Biochemist: The target is ribosomal RNA small subunit methyltransferase D from Alcanivoracaceae, and the binder is a nanobody, numbered sequentially along its chain.

Target: MWRIWPSSVLVRRHHKSFRIRTVGTPVRRKSAVASRGPNRKGGATSKGQVRIIGGERRGHRLQFVDQGGDLRPSSDRMRETLFNWLQFELPGLRVLDLFAGSGVLGAEALSRGAQRAVLVEKKRERAADLKRQLLPLFDDRIEIHTADALQWAGQSALQFDLVFVDPPYDLGLAEPACAALEERGLLAAQAWIYVESRRHAEEPVVPSNWQLHREKSGGDIRARLFRREEI

Starting nanobody: QVQLVETGGGLVQPGGSLKLSCAASGSISDFFFFGWYRQAPGKQRELVATMTRRYSGVSEDSVKGRFTISRDNAKNTVYLQMNSLKPEDTAVYYCNAWLRRGSLQNYWGQGTQVTVSS

Computed backbone of the complex, before any changes:
Amino acid sequence: MWRIWPSSVLVRRHHKSFRIRTVGTPVRRKSAVASRGPNRKGGATSKGQVRIIGGERRGHRLQFVDQGGDLRPSSDRMRETLFNWLQFELPGLRVLDLFAGSGVLGAEALSRGAQRAVLVEKKRERAADLKRQLLPLFDDRIEIHTADALQWAGQSALQFDLVFVDPPYDLGLAEPACAALEERGLLAAQAWIYVESRRHAEEPVVPSNWQLHREKSGGDIRARLFRREEI
Amino acid sequence: QVQLVETGGGLVQPGGSLKLSCAASGSISDFFFFGWYRQAPGKQRELVATMTRRYSGVSEDSVKGRFTISRDNAKNTVYLQMNSLKPEDTAVYYCNAWLRRGSLQNYWGQGTQVTVSS
């Protein structure tokens, strides 16, 4: 009978949880915001960076290259809000960043004490950048898969305690992703699910057993955090 | 089990048009998601167009304004209208459907070749 996680690797990891994680210089970095280089016409490439706001990797900057304008990291303010909502729940959780993009949501969760994170990114070059930047920071606590998010969710046998659903907005992917997470068994009994969508568009419908726990709008973004109820 | 069969591929000159059809062996009235994917030689399969009950559109700037997804529930068929075709549109095109059959089920077609060449 196949179970929730490849169990042998995860069990050995908790043995090392006592190690003192001394951050040598915690620096106030409240002023930094996600930034993007100039967007270029015709599928132009732009550069940007986004920082980890809290936890053991606070202040670390992730570089990203945005080809065609489809990569939109959440603002520092929105990420700070989201992780404040989760601050007492997040330690020890198994995390899925289903539309990883810049990887900042998965990375932030790990920095703040998540047990491990799986990041799914469809673009091969972007996934390679995530591996290059994030494996040195998190080692065996992070897995990065180059895959289409819906197809990955349809095939995965893993379970998660927290899932970020932050897809490209103009493709109608949030609703199918949420349905797949629920119906293919990827969610623990009382999982948290974060769904980000365009503020001015119709909100993606989620499974009826997901109870809205927190919500906030800012700029063009609508953020919703749900708590799953087992059915 | 539902089978999906793509038709309508072929050889076409640049600037031409093709309409791909994805015929399902059973009702699509319970559909949850349709996607057209394509895979060019040596490349990963990529999503090109999506449809849900509340949304339809294309995924890439390179096909925006040229490709349109649609469906006919009576014929259990999903379409991809492709206009102003370019050599870079050359690929095998696959239909993907997520249908609710009690639970959510994922189906793929076999693919149809589209070749854009002068």

How do they fit together?

Structural biologist: The structures and the effects of every mutation are computed, not measured. The nanobody's CDR1 and CDR3 lie against the target helix running through P176, A179 and E183. CDR2 covers the target's D170–G172 loop and reaches its acidic E175 and E202. Nearby, the nanobody's Y37, N96, N106 and W108 hydrogen-bond to target Q151.

Biochemist: The nanobody's V58, in CDR2, grazes target D170 and L171. Is the V58→A variant a weaker or stronger partner?

Structural biologist: Stronger, the prediction says, so it becomes the reference. A58 packs against L171, although the nanobody's S59 loses contact with that residue and Y55 loses a hydrogen bond to its backbone. The smaller side chain may let CDR2 sit closer.

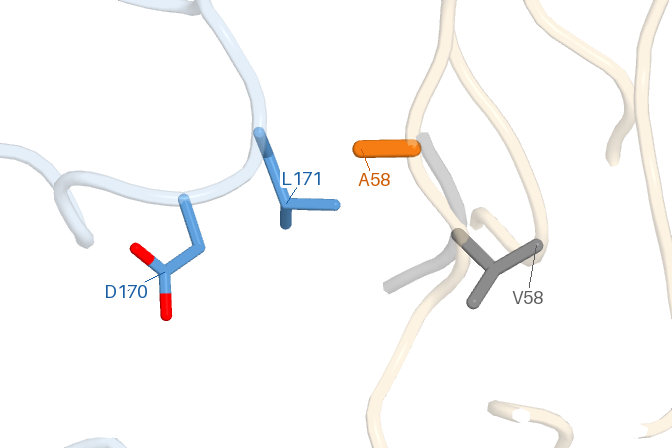
V58→A beside target D170 and L171, with the old side chain gray, the new one orange and target residues blue. In every panel, a dashed line is a polar contact in that particular model; the text follows the consensus of the predictions, so the two can differ.

Biochemist: Our F32, in CDR1, rests on target E175, P176 and A179, while T52, in CDR2, brushes G172 and P176. What would F32→Y + T52→R do to engagement?

Structural biologist: Probably weaken it greatly, and no reliable binding arrangement emerges. Both mutations add bulk near P176, so crowding is plausible, but neither can be singled out.

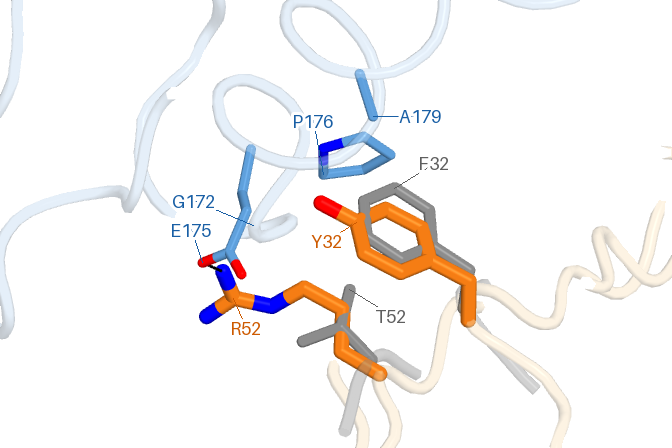
F32→Y + T52→R with target G172, E175, P176 and A179.

Biochemist: The reference's A58 sits against target L171. Is A58→I a stronger binder?

Structural biologist: No, it is predicted to be weaker. Isoleucine makes only glancing contact with L171, much as valine did. Both branch close to the backbone, which may hold the two loops apart.

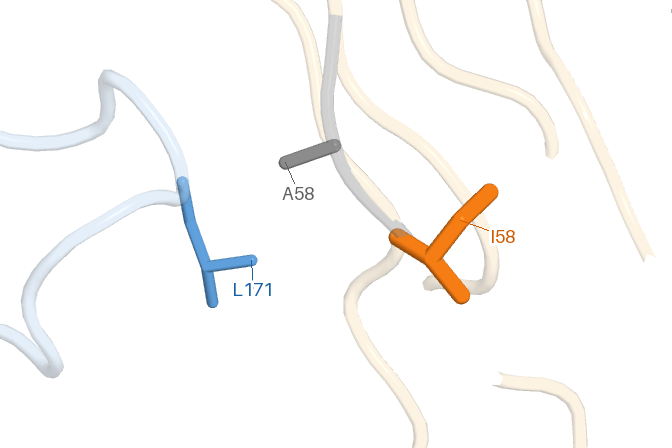
A58→I beside target L171, with the old binder laid onto the new pose.

Biochemist: In CDR3, L104 lies on target A179 and E183, and its backbone hydrogen-bonds to E183. True or false: L104→W would outperform the reference.

Structural biologist: False, it is expected to underperform badly. Tryptophan keeps A179 and reaches target V205, V206 and P207, but the nanobody shifts and the E183 contacts go. Its Y37 leaves target D148, and its D61 approaches the similarly negative target D70. The ring seems too large for the original fit.

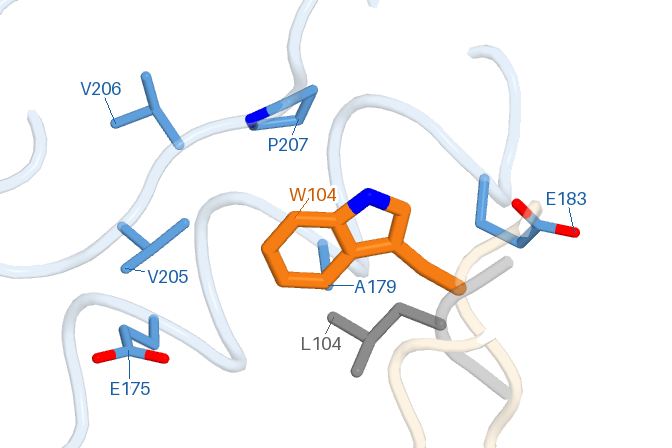
L104→W with target A179, E183 and V205–P207, the old binder laid onto the new pose.

Biochemist: R54, in CDR2, forms salt bridges with target E175 and E202, packs on E202 and V205, and hydrogen-bonds to the E203 backbone. Would ordering R54→Y give me a better binder?

Structural biologist: No, a much worse one, by prediction. Tyrosine only lies against E202. The nanobody shifts, again bringing its D61 near target D70, and its N106 lets go of Q151. A neutral ring cannot form salt bridges, which probably explains much of the loss.

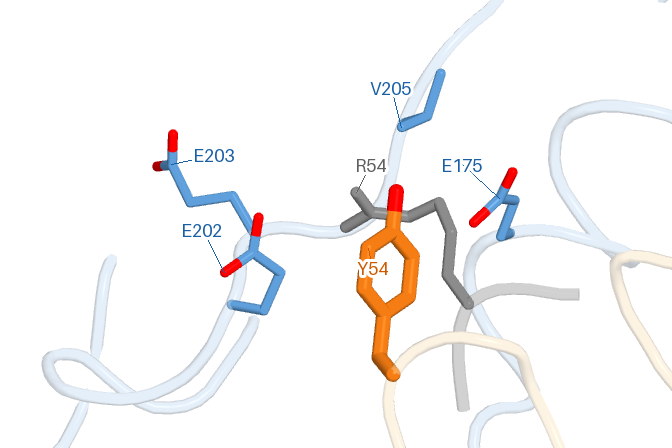
R54→Y with target E175, E202, E203 and V205.

Biochemist: Take that same arginine, along with CDR3's N106, which hydrogen-bonds to target Q151. Is R54→K + N106→D a weaker or stronger partner?

Structural biologist: Weaker, in the model. K54 only skims E175, E202 and V205. D106 gains a salt bridge to target R184, but the hydrogen bonds to Q151 from positions 37, 96 and 106 disappear. Lysine may lack the reach of arginine's broad charged tip, though either mutation could be responsible.

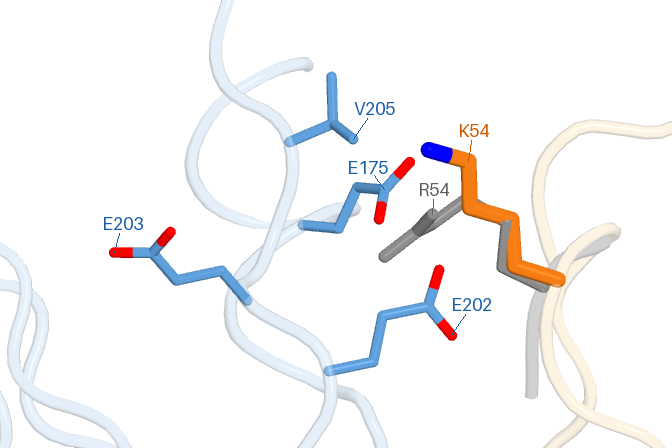
The R54→K site with target E175, E202, E203 and V205.

Biochemist: F33, in CDR1, contacts target L150, L173 and P176. What do you predict for F33→I?

Structural biologist: Probably weaker engagement. Isoleucine retains L150 and P176 but misses L173, and our N106 loses its bond to Q151. The ring likely spans this hydrophobic patch between helices better.

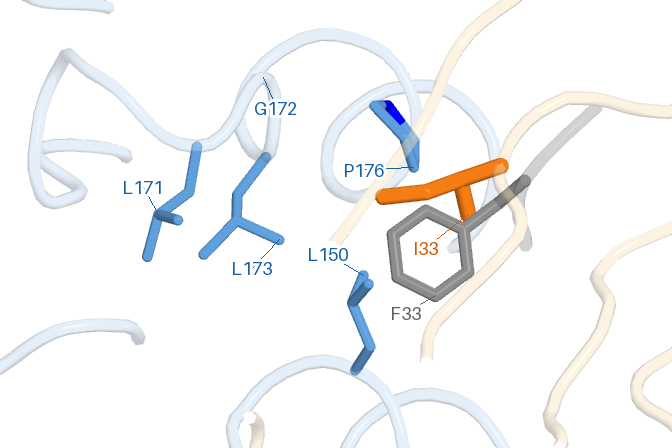
F33→I with target L150, L173 and P176.

Biochemist: Our N106 still hydrogen-bonds to target Q151 in the reference. Is N106→Q a stronger binder?

Structural biologist: No, it is predicted to bind about as well, so asparagine stays. The longer amide also bonds to Q151. Our N96 loses its own bond there while W98 gains contact with target P176, and these changes may offset each other.

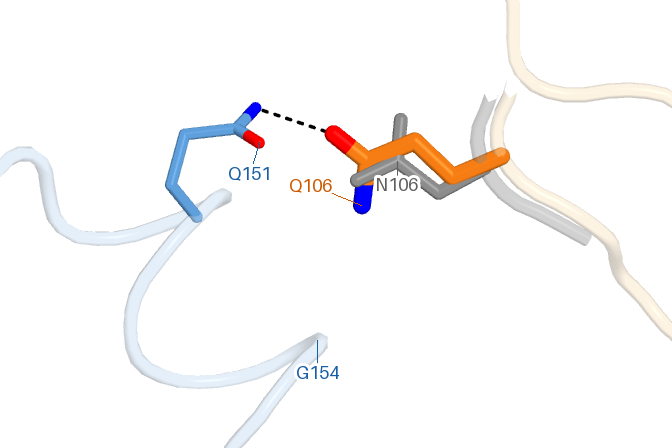
N106→Q with target Q151 and G154.

Biochemist: Back to F32, lying over target E175, P176 and A179. True or false: F32→I would outperform the reference.

Structural biologist: True, according to the prediction, and it joins A58 in the new reference. I32 packs only on P176, so the contacts don't explain the gain. A compact hydrophobic side chain may simply sit more comfortably against this helix.

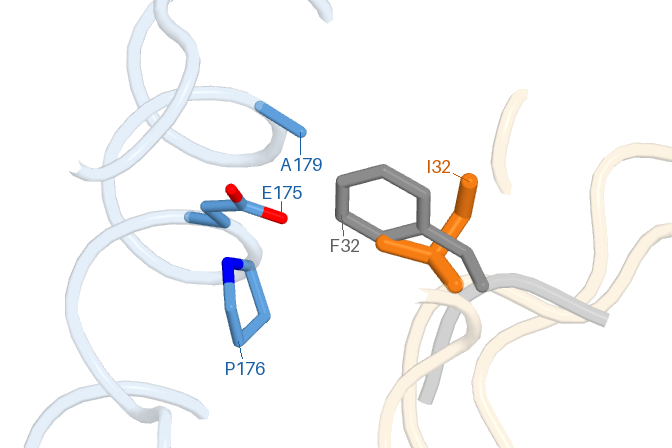
F32→I with target E175, P176 and A179.

Biochemist: In CDR3, W98 packs against target L150, G154 and A180. L104 covers A179 and E183, its backbone now bonded to R184. Would ordering W98→S + L104→R get me a better binder?

Structural biologist: No, the expectation is a far worse one, with no dependable placement on the target. Serine removes a large hydrophobic surface, and arginine puts positive charge near target R184. Either could be damaging.

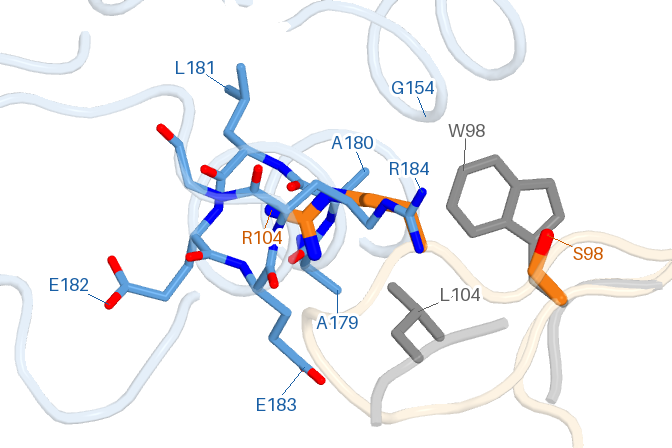
W98→S + L104→R near target G154, A179, A180, E183 and R184, with the variant laid onto the earlier design's pose.

Biochemist: Our T52 rests on target P176, while R54 pairs with E175 and E202 and touches V205. Is T52→R + R54→K a weaker or stronger partner?

Structural biologist: Much weaker, as modelled. R52 lies on G172 instead of P176, and K54 just brushes E202, without salt bridges. The extra positive charge apparently cannot replace the original pairing. Each mutation has now appeared in two unfavorable combinations, but never alone.

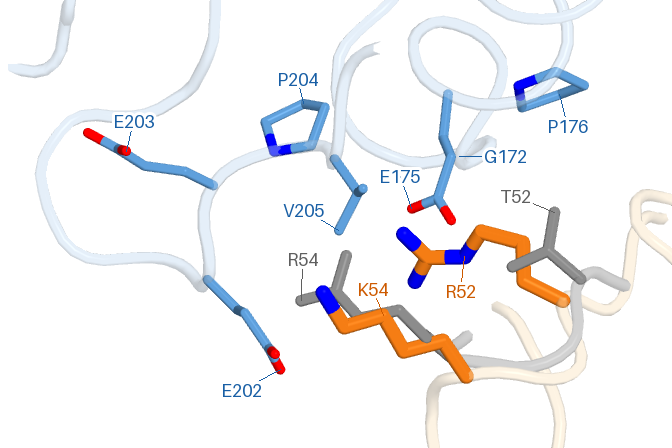
T52→R + R54→K with target G172, E175, P176, E202 and V205.

Biochemist: Y55, in CDR2, lies against target G172, and N96, in CDR3, hydrogen-bonds to Q151. How would Y55→R + N96→K affect engagement?

Structural biologist: It would probably fall sharply. Both new residues keep those contacts, but our Y37 stops packing on target D148, and L104 loses A179 and its bond to R184. Long charged side chains may unsettle the wider fit, though the local contacts don't show why.

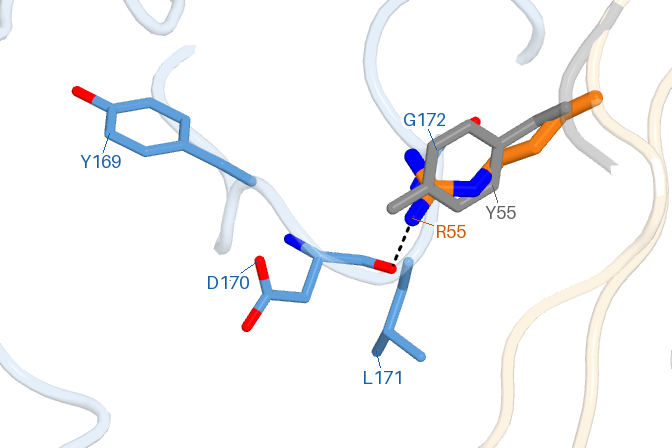
The Y55→R site with target Y169, D170, L171 and G172.

Biochemist: In CDR2, T50 and A58 both pack on target L171, and T50 also hydrogen-bonds to its backbone. Is T50→S + A58→S a stronger binder?

Structural biologist: No, the model makes it weaker. S50 keeps the hydrogen bond and S58 adds one to the target's D170 backbone, but neither packs on L171. Nonpolar contact with that leucine seems worth more than the added bond.

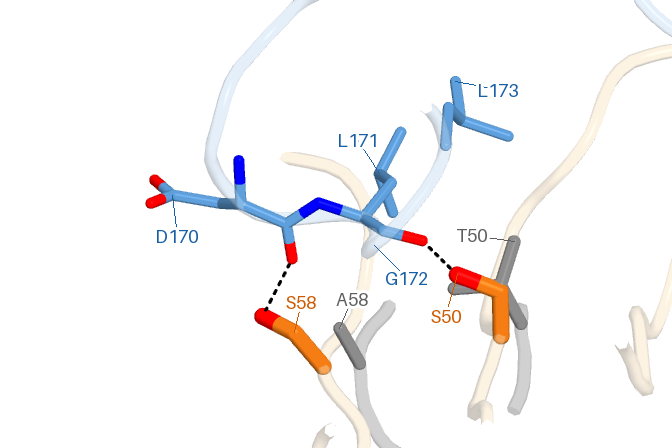
T50→S + A58→S with target D170, L171, G172 and L173.

Biochemist: Our I32 sits on target P176, and T50 has those same L171 contacts. True or false: I32→T + T50→S would outperform the reference.

Structural biologist: False, it is predicted to underperform. T32 hardly reaches P176, and S50 again keeps its hydrogen bond but loses its packing. Both mutations remove hydrophobic surface, a likely cause, though their shares are unknown.

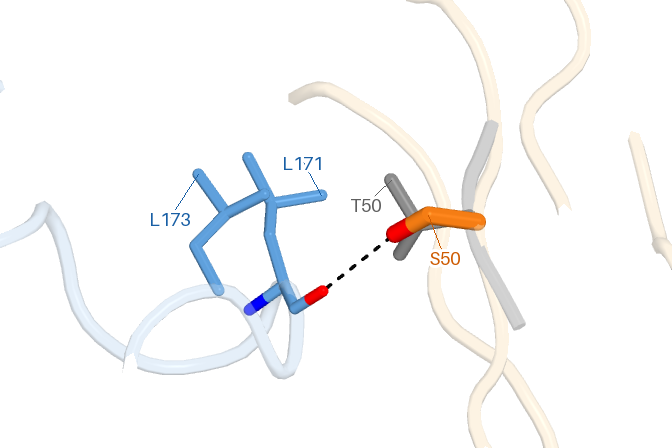
The T50→S site with target L171 and L173.

Biochemist: Our Y55 rests on target G172, while L99, in CDR3, has no consistent target contact. Would ordering Y55→L + L99→I give me a better binder?

Structural biologist: Yes, a better one by prediction, and it becomes the reference. L55 packs against L171, I99 still makes no lasting contact, and our W98 gains contact with target R184. Leucine against leucine is an attractive explanation, but I99 could help indirectly by shaping CDR3.

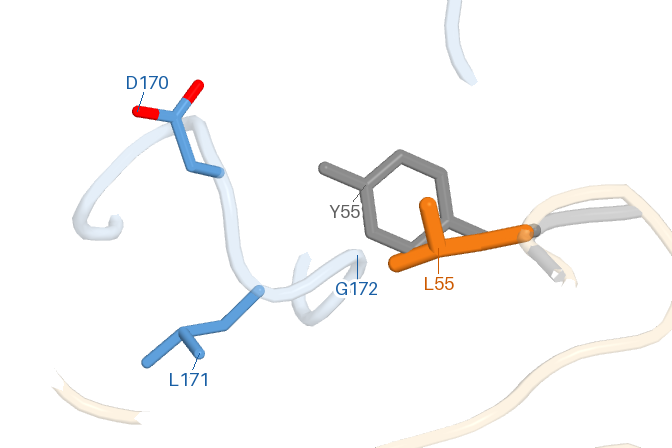
The Y55→L site with target D170, L171 and G172.

Biochemist: Which design comes out best overall?

Structural biologist: The one carrying F32→I + Y55→L + A58 in place of valine, together with L99→I. Its modelled interface is confident, and it is predicted to bind far better than the start.

Final nanobody: QVQLVETGGGLVQPGGSLKLSCAASGSISDFIFFGWYRQAPGKQRELVATMTRRLSGASEDSVKGRFTISRDNAKNTVYLQMNSLKPEDTAVYYCNAWIRRGSLQNYWGQGTQVTVSS

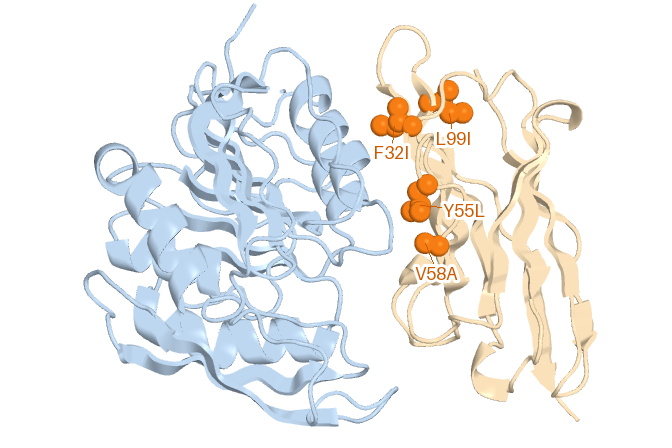
The final complex, with the target pale blue, the binder pale orange and side chains that differ from the start as orange spheres.

Biochemist: What does this target want from a binder?

Structural biologist: The predictions favor snug nonpolar packing around target L171, from the nanobody's T50, L55 and small A58. Along the neighboring helices they favor a compact hydrophobe at nanobody position 32, phenylalanine at 33 and leucine at 104. T52 and W98 are worth retaining, though neither was changed alone.

They also favor arginine at 54 facing target E175 and E202, and an amide, asparagine or glutamine, at 106 facing Q151. The nanobody's Y37, N96 and W108 complete that hydrogen-bond network, while its R100 and E60 pair with target E183 and K122.

The predictions argue against branched side chains at 58, tryptophan at 104 and tyrosine at 54. On the weaker evidence of paired mutations, they also discourage lysine at 54, long positive side chains at 52, 55, 96 or 104, and giving up hydrophobic contact for small polar residues.